Side-chain edits in an antibody Fv against a thioredoxin fold protein

The target is a thioredoxin fold domain-containing protein from Acytosteliaceae.

Target sequence: MAKQTLRITSTDQFESTVAQALATSDPVFVVFISTLNEDGIFWCPDCRVSDPVFKKAFDELENYCLVECAIQRDGYKGNPEHPYRTHPRIQLKGIPTLMSWKQDTQSKFAEDECGNFEKVSAFLKANL

Starting Fv, numbered sequentially along each chain: VH: EVQLVESGGGLVQPGGSLRLSCAASGFTISDKRIHWVRQAPGKGLEWVASIKSSKGSTSYADSVKGRFTISADTSKNTAYLQMNSLRAEDTAVYYCARRSVTEIYGLFYRLIVYFDYWGQGTLVTVSS VL: DIQMTQSPSSLSASVGDRVTITCRASQSIDVGLAWYQQKPGKAPKLLIYSADKLQSGVPSRFSGSRSGTDFTLTISSLQPEDFATYYCQQRDGTLWTFGQGTKVEIK

Here is the predicted structure of the unmutated complex.
Amino acid sequence: MAKQTLRITSTDQFESTVAQALATSDPVFVVFISTLNEDGIFWCPDCRVSDPVFKKAFDELENYCLVECAIQRDGYKGNPEHPYRTHPRIQLKGIPTLMSWKQDTQSKFAEDECGNFEKVSAFLKANL
Amino acid sequence: EVQLVESGGGLVQPGGSLRLSCAASGFTISDKRIHWVRQAPGKGLEWVASIKSSKGSTSYADSVKGRFTISADTSKNTAYLQMNSLRAEDTAVYYCARRSVTEIYGLFYRLIVYFDYWGQGTLVTVSS
Amino acid sequence: DIQMTQSPSSLSASVGDRVTITCRASQSIDVGLAWYQQKPGKAPKLLIYSADKLQSGVPSRFSGSRSGTDFTLTISSLQPEDFATYYCQQRDGTLWTFGQGTKVEIK
Repeated sequence: MAKQTLRITSTDQFESTVAQALATSDPVFVVFISTLNEDGIFWCPDCRVSDPVFKKAFDELENYCLVECAIQRDGYKGNPEHPYRTHPRIQLKGIPTLMSWKQDTQSKFAEDECGNFEKVSAFLKANL
Repeated sequence: EVQLVESGGGLVQPGGSLRLSCAASGFTISDKRIHWVRQAPGKGLEWVASIKSSKGSTSYADSVKGRFTISADTSKNTAYLQMNSLRAEDTAVYYCARRSVTEIYGLFYRLIVYFDYWGQGTLVTVSS
Repeated sequence: DIQMTQSPSSLSASVGDRVTITCRASQSIDVGLAWYQQKPGKAPKLLIYSADKLQSGVPSRFSGSRSGTDFTLTISSLQPEDFATYYCQQRDGTLWTFGQGTKVEIK
């Protein structure tokens, strides 16, 4: 009962969803990850590599809420005005991106390191 | 009862053409992605092509691109594989198979895809 | 392209034996692996989907498991009707890949 994932596919849902997560859970994490293509596989290859790493690392935790922010390829690739890229607390530079989320602060894991289990696991544990 | 029935196999000379049919019953063919998978005598399974007729989406293995065309006639609930420029290595039993999808609500949203129903197969022999 | 390396290529075992067949993916495929049984002269039959989920109507002596990119099909107590070739299967984008097969022969 202490682990959950809240899933959103629209940037409009982000603020209300993280507010819900913070009201009911501690710690709260956010992952920006691609949507699935028609064959049910992440359209972003880096997301395919990171997925088992994230699964293994989050399996080590007893309590959390994860907000899964799924990003469609259309409207994101090549668009510097994407709402997650311009968002002052997110400033998304690539996917996947892992963050710890607090009421007034946040921490962002190194984006090119999401395939490294030891570093992902250390980041999660440092932000409990 | 879900059934798939292949037909149209036979003996053909190299360079020739054949059209295979996959008649579906127990479901509407436009609701599912239909695949062709072949098996050369004494060999393993090799994926050939797929179609989602409702979207007009097709895909092909490299070994058959430009030579084979997959299509569907929803009024007859039937998928087809038009095989041109046939070669000796195309000799195989050709199966049609239905893709099934299972949603997984784990750490991330996922789709798992597999073939839940197969036809009996139709033999294509390419020989002079 | 993702290659599936299936081992062994064949095995012989006695009725009642525990049999283990392995597929290794060359890259991460998540849990997107299925196992099929094919008896001589017959079409393949789905046994296991999502790496470890048993298809309806398949005997409980069949099970699947995963460790990273290594996937295992286990038959806990081999029966005479389990004489067959077993294939693993995954996809990479729109391309589908099968392991080369494992032929199980009953002594």

All structures here are computer models, and the effects on binding are predicted from them rather than measured.

The first trial pairs heavy-chain R33K in CDR-H1 with heavy-chain R110M in CDR-H3, and it ranks lower than the starting design, which remains the baseline. Heavy-chain R33 and R110 form salt bridges with target E38 and D51, respectively. Lysine keeps the charge with less reach, while methionine removes it. Poorer charge pairing is a plausible cause, but the variant cannot be placed reliably on the target, and the two effects cannot be separated.

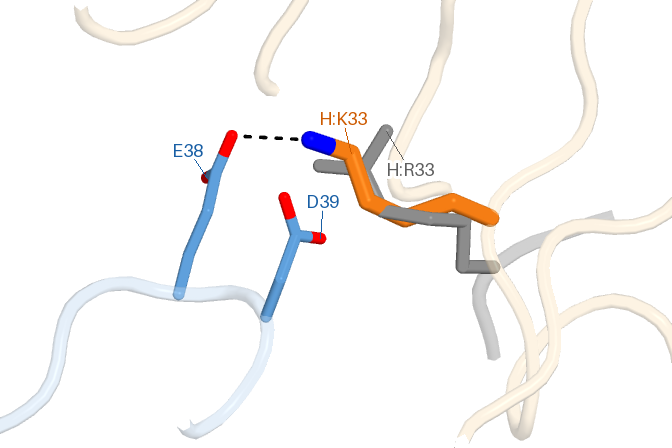
Heavy-chain R33K is shown with the old side chain in gray, the new one in orange and target E38 and D39 in blue. These views use one predicted model apiece and draw its polar contacts as dashes; the text goes by what most predictions agree on, which may be fewer bonds.

Next, heavy-chain S57T in CDR-H2, together with heavy-chain R99I and V113T in CDR-H3, is predicted to weaken binding. Heavy-chain S57 and V113 only graze an acidic target loop, whereas heavy-chain R99 hydrogen-bonds to the backbone of target E38 and forms a salt bridge with target D39. An isoleucine side chain can do neither, making R99I the likeliest cause, although the new binding geometry is uncertain. The baseline stands.

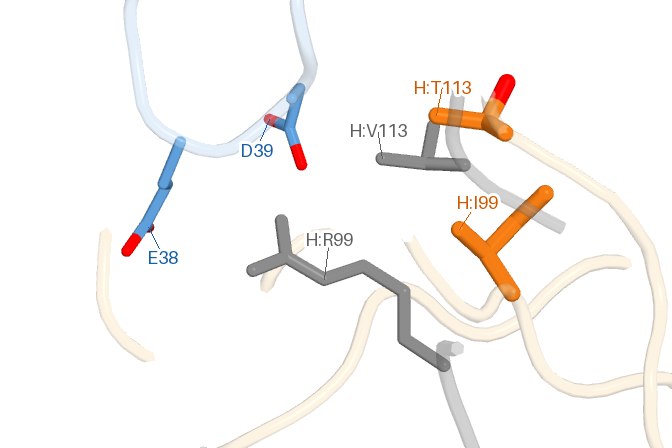
Heavy-chain R99I and V113T are shown beside target E38 and D39.

Heavy-chain V113F, tried alone, is predicted to improve binding and enters the baseline. Where valine scarcely reaches target D39, phenylalanine rests against both D39 and G40. Glycine leaves the loop's backbone accessible, so the broad ring probably covers surface that valine is too small to use. Elsewhere, heavy-chain F108 gains contact with target K55, while light-chain R91 loses contact with target I41.

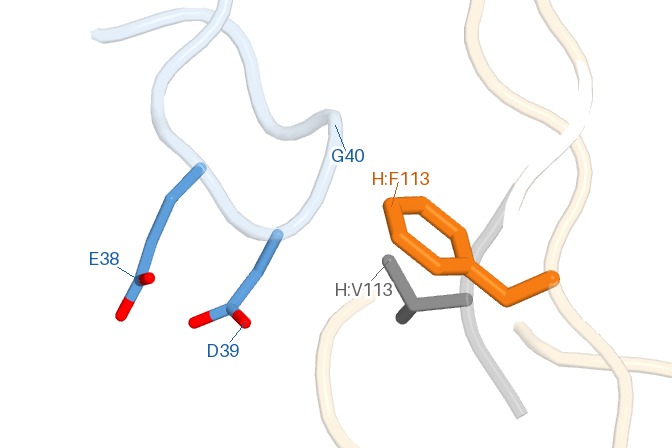
Heavy-chain V113F is shown with target E38, D39 and G40.

Combining heavy-chain S57R and L107R with light-chain G93P gives a design that ranks far lower and is discarded. Heavy-chain S57 and light-chain G93, in CDR-L3, make only marginal contacts. Heavy-chain L107, in CDR-H3, makes a backbone hydrogen bond to target T5, and in the starting model it lies among target F54, F58, Y64 and L66. Putting a charge in such hydrophobic surroundings is probably costly, though proline could also distort its own loop. No dependable model of the complex emerges to settle the question.

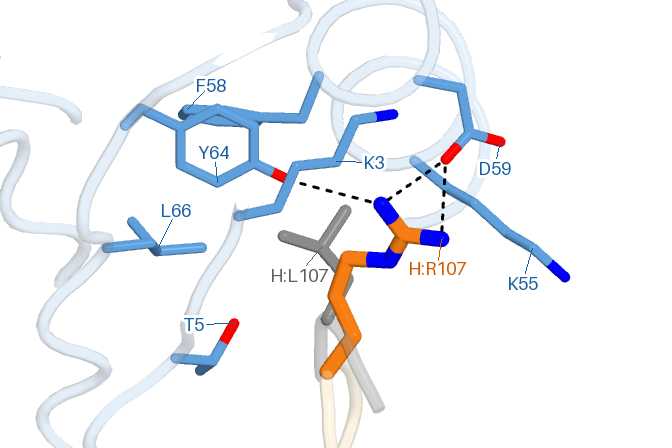
Heavy-chain L107R is shown among target residues including T5, F58, Y64 and L66.

Heavy-chain F108I with light-chain R91H is strongly disfavored by the calculation, so neither is kept. In CDR-H3, heavy-chain F108 nestles against target F54, K55 and L66, spanning a helix and a strand. From CDR-L3, light-chain R91 hydrogen-bonds to the backbone of target D39. Both replacements are shorter and may fail to reach these partners, but the variant's position is too uncertain to tell.

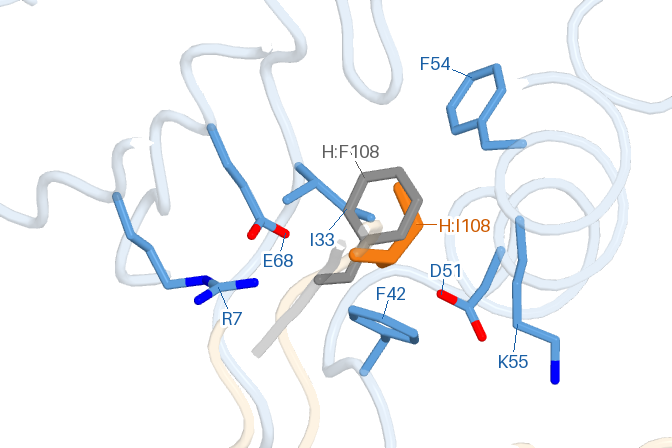
Heavy-chain F108I is shown with target residues including F54, K55 and E68.

With light-chain S28Y in CDR-L1, the design is predicted to bind better and becomes the baseline. Serine has no consistent partner, but tyrosine lies along K55, K56 and D59 of the target helix and hydrogen-bonds to D59. This chemistry seems well matched, since a ring can cover the hydrocarbon stems of lysines while its hydroxyl meets a carboxylate. Salt bridges also appear between light-chain framework R66 and target D59 and between heavy-chain R110 and target E68, while that between heavy-chain R33 and target E38 disappears.

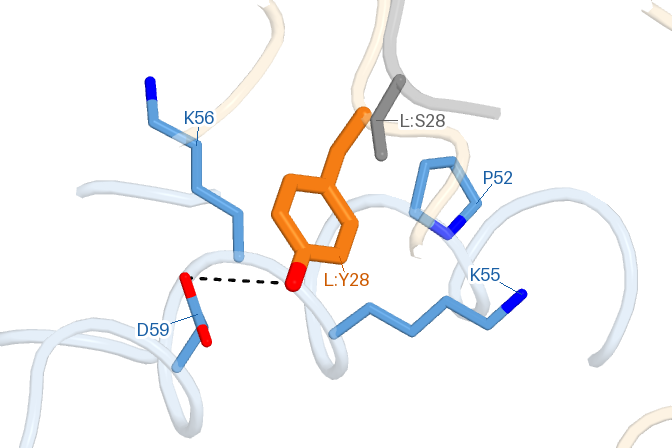
Light-chain S28Y is shown beside target P52, K55, K56 and D59.

Heavy-chain Y109R in CDR-H3 is predicted to impair binding severely and is dropped. Tyrosine contacts target R7 and L36 and makes a backbone hydrogen bond to target E68. Arginine retains only the R7 contact, bringing two positive residues together. The loss of the hydrogen bond suggests that the tyrosine side chain helps hold the backbone in place.

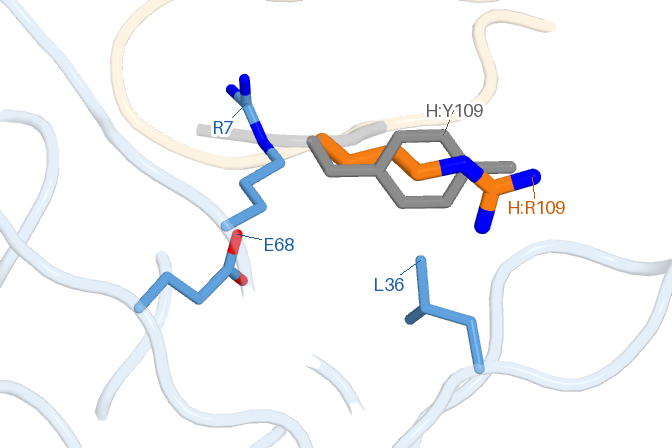
Heavy-chain Y109R is shown with target R7, L36 and E68.

Light-chain D30S in CDR-L1 ranks lower, so aspartate stays. Both residues touch target K55, and the contacts alone do not explain the difference. A negative charge near that lysine may help even without a salt bridge.

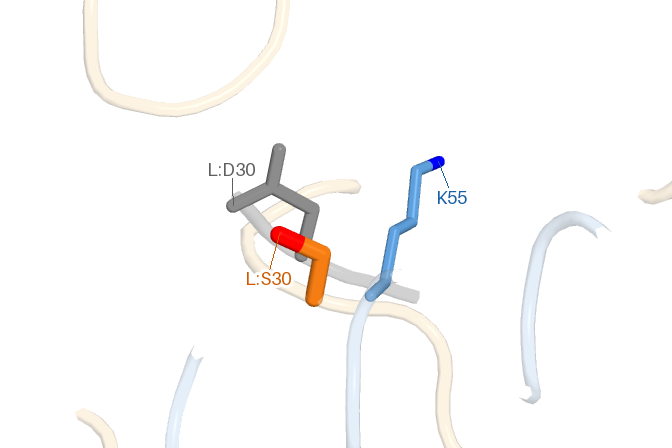
Light-chain D30S is shown next to target K55.

A trial of heavy-chain R33K and K55H with light-chain Y28E is predicted to bind worse, leaving the baseline unchanged. At heavy-chain position 33, lysine preserves the salt bridge that arginine now makes with target D39. Heavy-chain K55H, in CDR-H2, gives up only a glancing contact with target E38. Light-chain Y28E, however, loses the tyrosine's whole hold on the helix, and the salt bridges from light-chain R66 to target D59 and heavy-chain R110 to target E68 also vanish. The glutamate, lacking a ring and possibly repelled by target D59, is the leading suspect, though it is not tested alone.

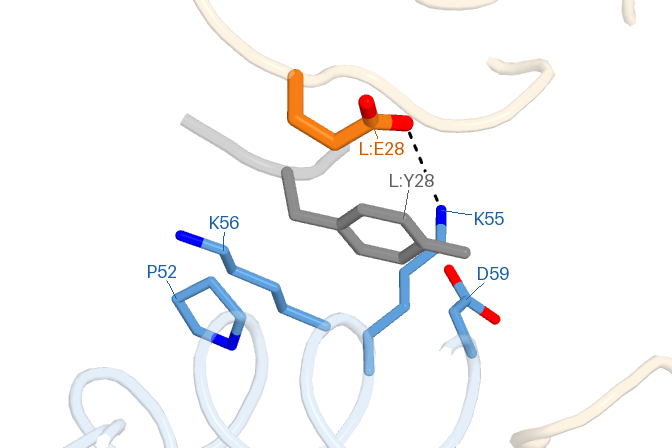
Light-chain Y28E is shown with target P52, K55, K56 and D59.

Heavy-chain K52R and L107I together are favored by the calculation, and both are carried forward. In CDR-H2, the new arginine keeps lysine's salt bridge with target E38 and adds packing against it. Isoleucine preserves leucine's contacts with target T5, F58 and D59, gives up target Y64 and adds a backbone hydrogen bond to target R7. Heavy-chain Y105 also gains a backbone hydrogen bond to R7 and replaces heavy-chain Y109 against it, while heavy-chain F108 reaches target V31. Beta-branched isoleucine may favor an extended backbone alongside the target strand, but either edit could account for the gain.

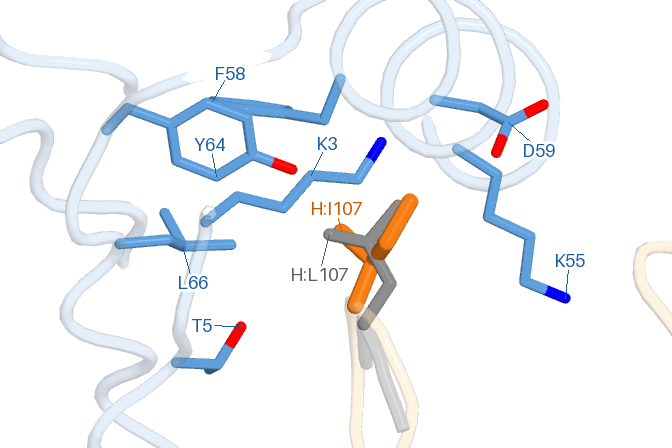
Heavy-chain L107I is shown among target residues including T5, F58, D59 and Y64.

Heavy-chain Y109H is predicted to weaken binding and is not adopted. Histidine keeps the backbone hydrogen bond to target E68 but leans on target R7 instead of L36. A smaller, more polar ring apparently cannot replace tyrosine against that leucine.

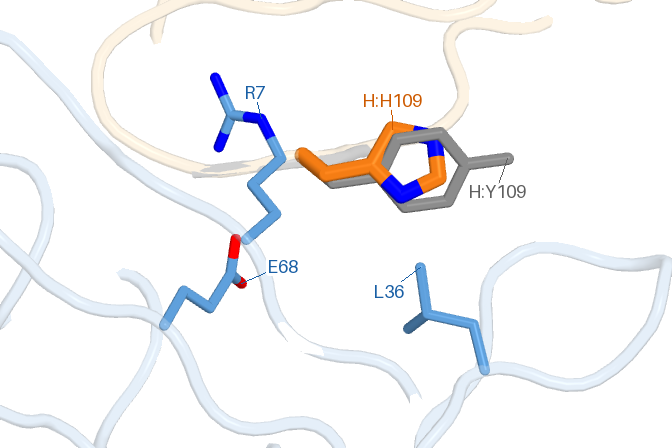
Heavy-chain Y109H is shown beside target R7, L36 and E68.

When heavy-chain Y109S and L111R are made together in CDR-H3, the design ranks far lower, and the baseline holds. Serine loses tyrosine's contacts with target L36 and E68 and only brushes target R7. Arginine trades leucine's packing against target G40 for a hydrogen bond to the backbone of target N37. Heavy-chain Y105 and I107 also lose their backbone hydrogen bonds to target R7, and heavy-chain R110 leaves target F42, suggesting that the pair unsettles much of CDR-H3.

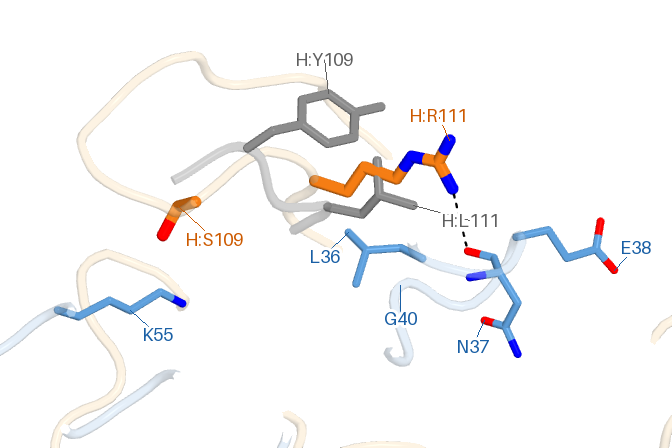
Heavy-chain Y109S and L111R are shown near target L36, N37, E38 and G40, with the old binder laid onto the new pose.

Heavy-chain L111M, combined with light-chain R91K and T94N in CDR-L3, is predicted to strengthen binding, and all three join the baseline. Methionine keeps leucine's contact with target G40 and extends to target L36 and E38. Lysine preserves arginine's hydrogen bond to the backbone of target D39, while asparagine, like threonine, only skims the loop. The flexible methionine offers the clearest explanation, though it is not isolated. Meanwhile, heavy-chain I107 exchanges target D59 for K3, and heavy-chain F108 and R110 lose target V31 and F42, respectively.

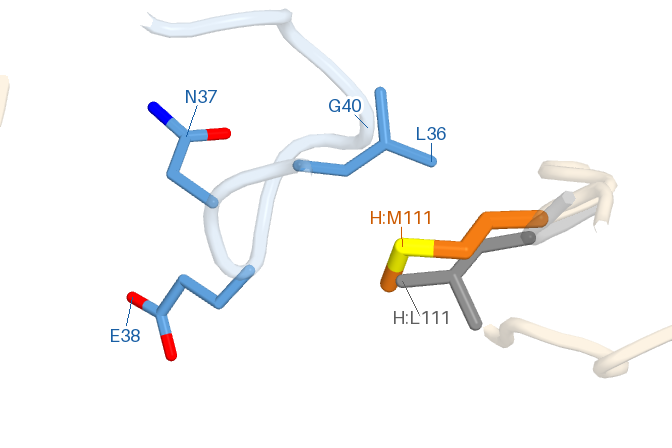
Heavy-chain L111M is shown with target L36, N37, E38 and G40.

Heavy-chain Y105A and G106A in CDR-H3, with light-chain Y28I, are predicted to impair binding greatly and are rejected. Alanine at heavy-chain 105 loses the packing and backbone hydrogen bond to target R7, whereas alanine at 106 keeps glycine's backbone bond to it. The light-chain isoleucine touches target P52 and K56 but lacks tyrosine's contacts with K55 and D59. Heavy-chain Y109 loses its bond to target E68, and light-chain D30 gains a salt bridge with target K55 while approaching the like-charged target D51. Losses at both strand and helix probably contribute.

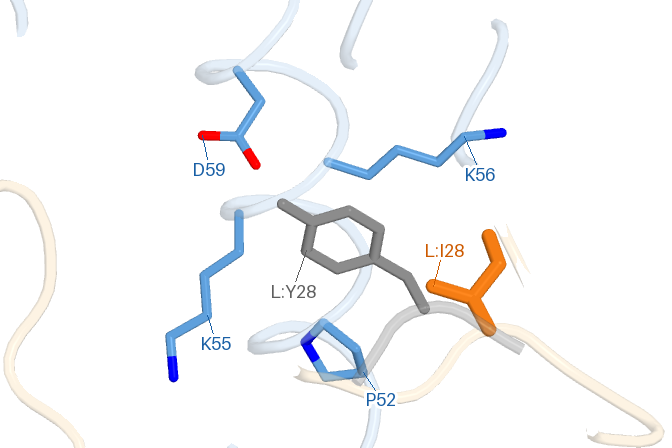
Light-chain Y28I is shown beside target P52, K55, K56 and D59.

The best design overall carries heavy-chain K52R, L107I, L111M and V113F with light-chain S28Y, R91K and T94N. It ranks far higher than the start, and its interface is modelled with confidence.

Final Fv: VH: EVQLVESGGGLVQPGGSLRLSCAASGFTISDKRIHWVRQAPGKGLEWVASIRSSKGSTSYADSVKGRFTISADTSKNTAYLQMNSLRAEDTAVYYCARRSVTEIYGIFYRMIFYFDYWGQGTLVTVSS VL: DIQMTQSPSSLSASVGDRVTITCRASQYIDVGLAWYQQKPGKAPKLLIYSADKLQSGVPSRFSGSRSGTDFTLTISSLQPEDFATYYCQQKDGNLWTFGQGTKVEIK

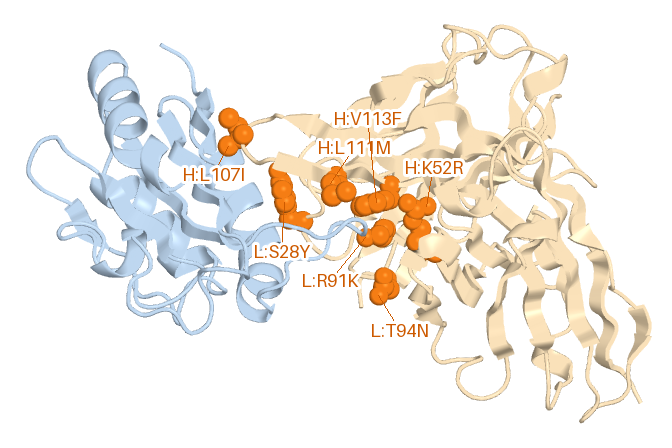
The whole final complex is shown with the target in pale blue, the binder in pale orange and the side chains that differ from the start as orange spheres.

The predictions favor a CDR-H3 whose backbone hydrogen-bonds to the target strands at T5, R7 and E68, supported by aromatic and hydrophobic side chains. Heavy-chain Y105 covers target R7, heavy-chain I107 and F108 occupy the patch around target F54, F58, Y64 and L66, and heavy-chain Y109 meets target L36. Single edits show that tyrosine is preferred there over arginine or histidine.

At the acidic target loop around E38 and D39, the favored design supplies positive residues at heavy-chain 33, 52 and 99 and light-chain 91, with nonpolar packing from heavy-chain M111 and F113. At the target helix, it uses light-chain Y28, with light-chain D30 near target K55 and light-chain R66 paired with target D59. The rings at heavy-chain 113 and light-chain 28 are the best-supported gains because each is tested alone.

The predictions argue against replacing heavy-chain Y109 or removing the charge at light-chain D30. Less directly, the combined edits also caution against a charge at heavy-chain 107, removing the charge at heavy-chain 99 or 110, and giving up the rings at heavy-chain 105 and 108 or light-chain 28.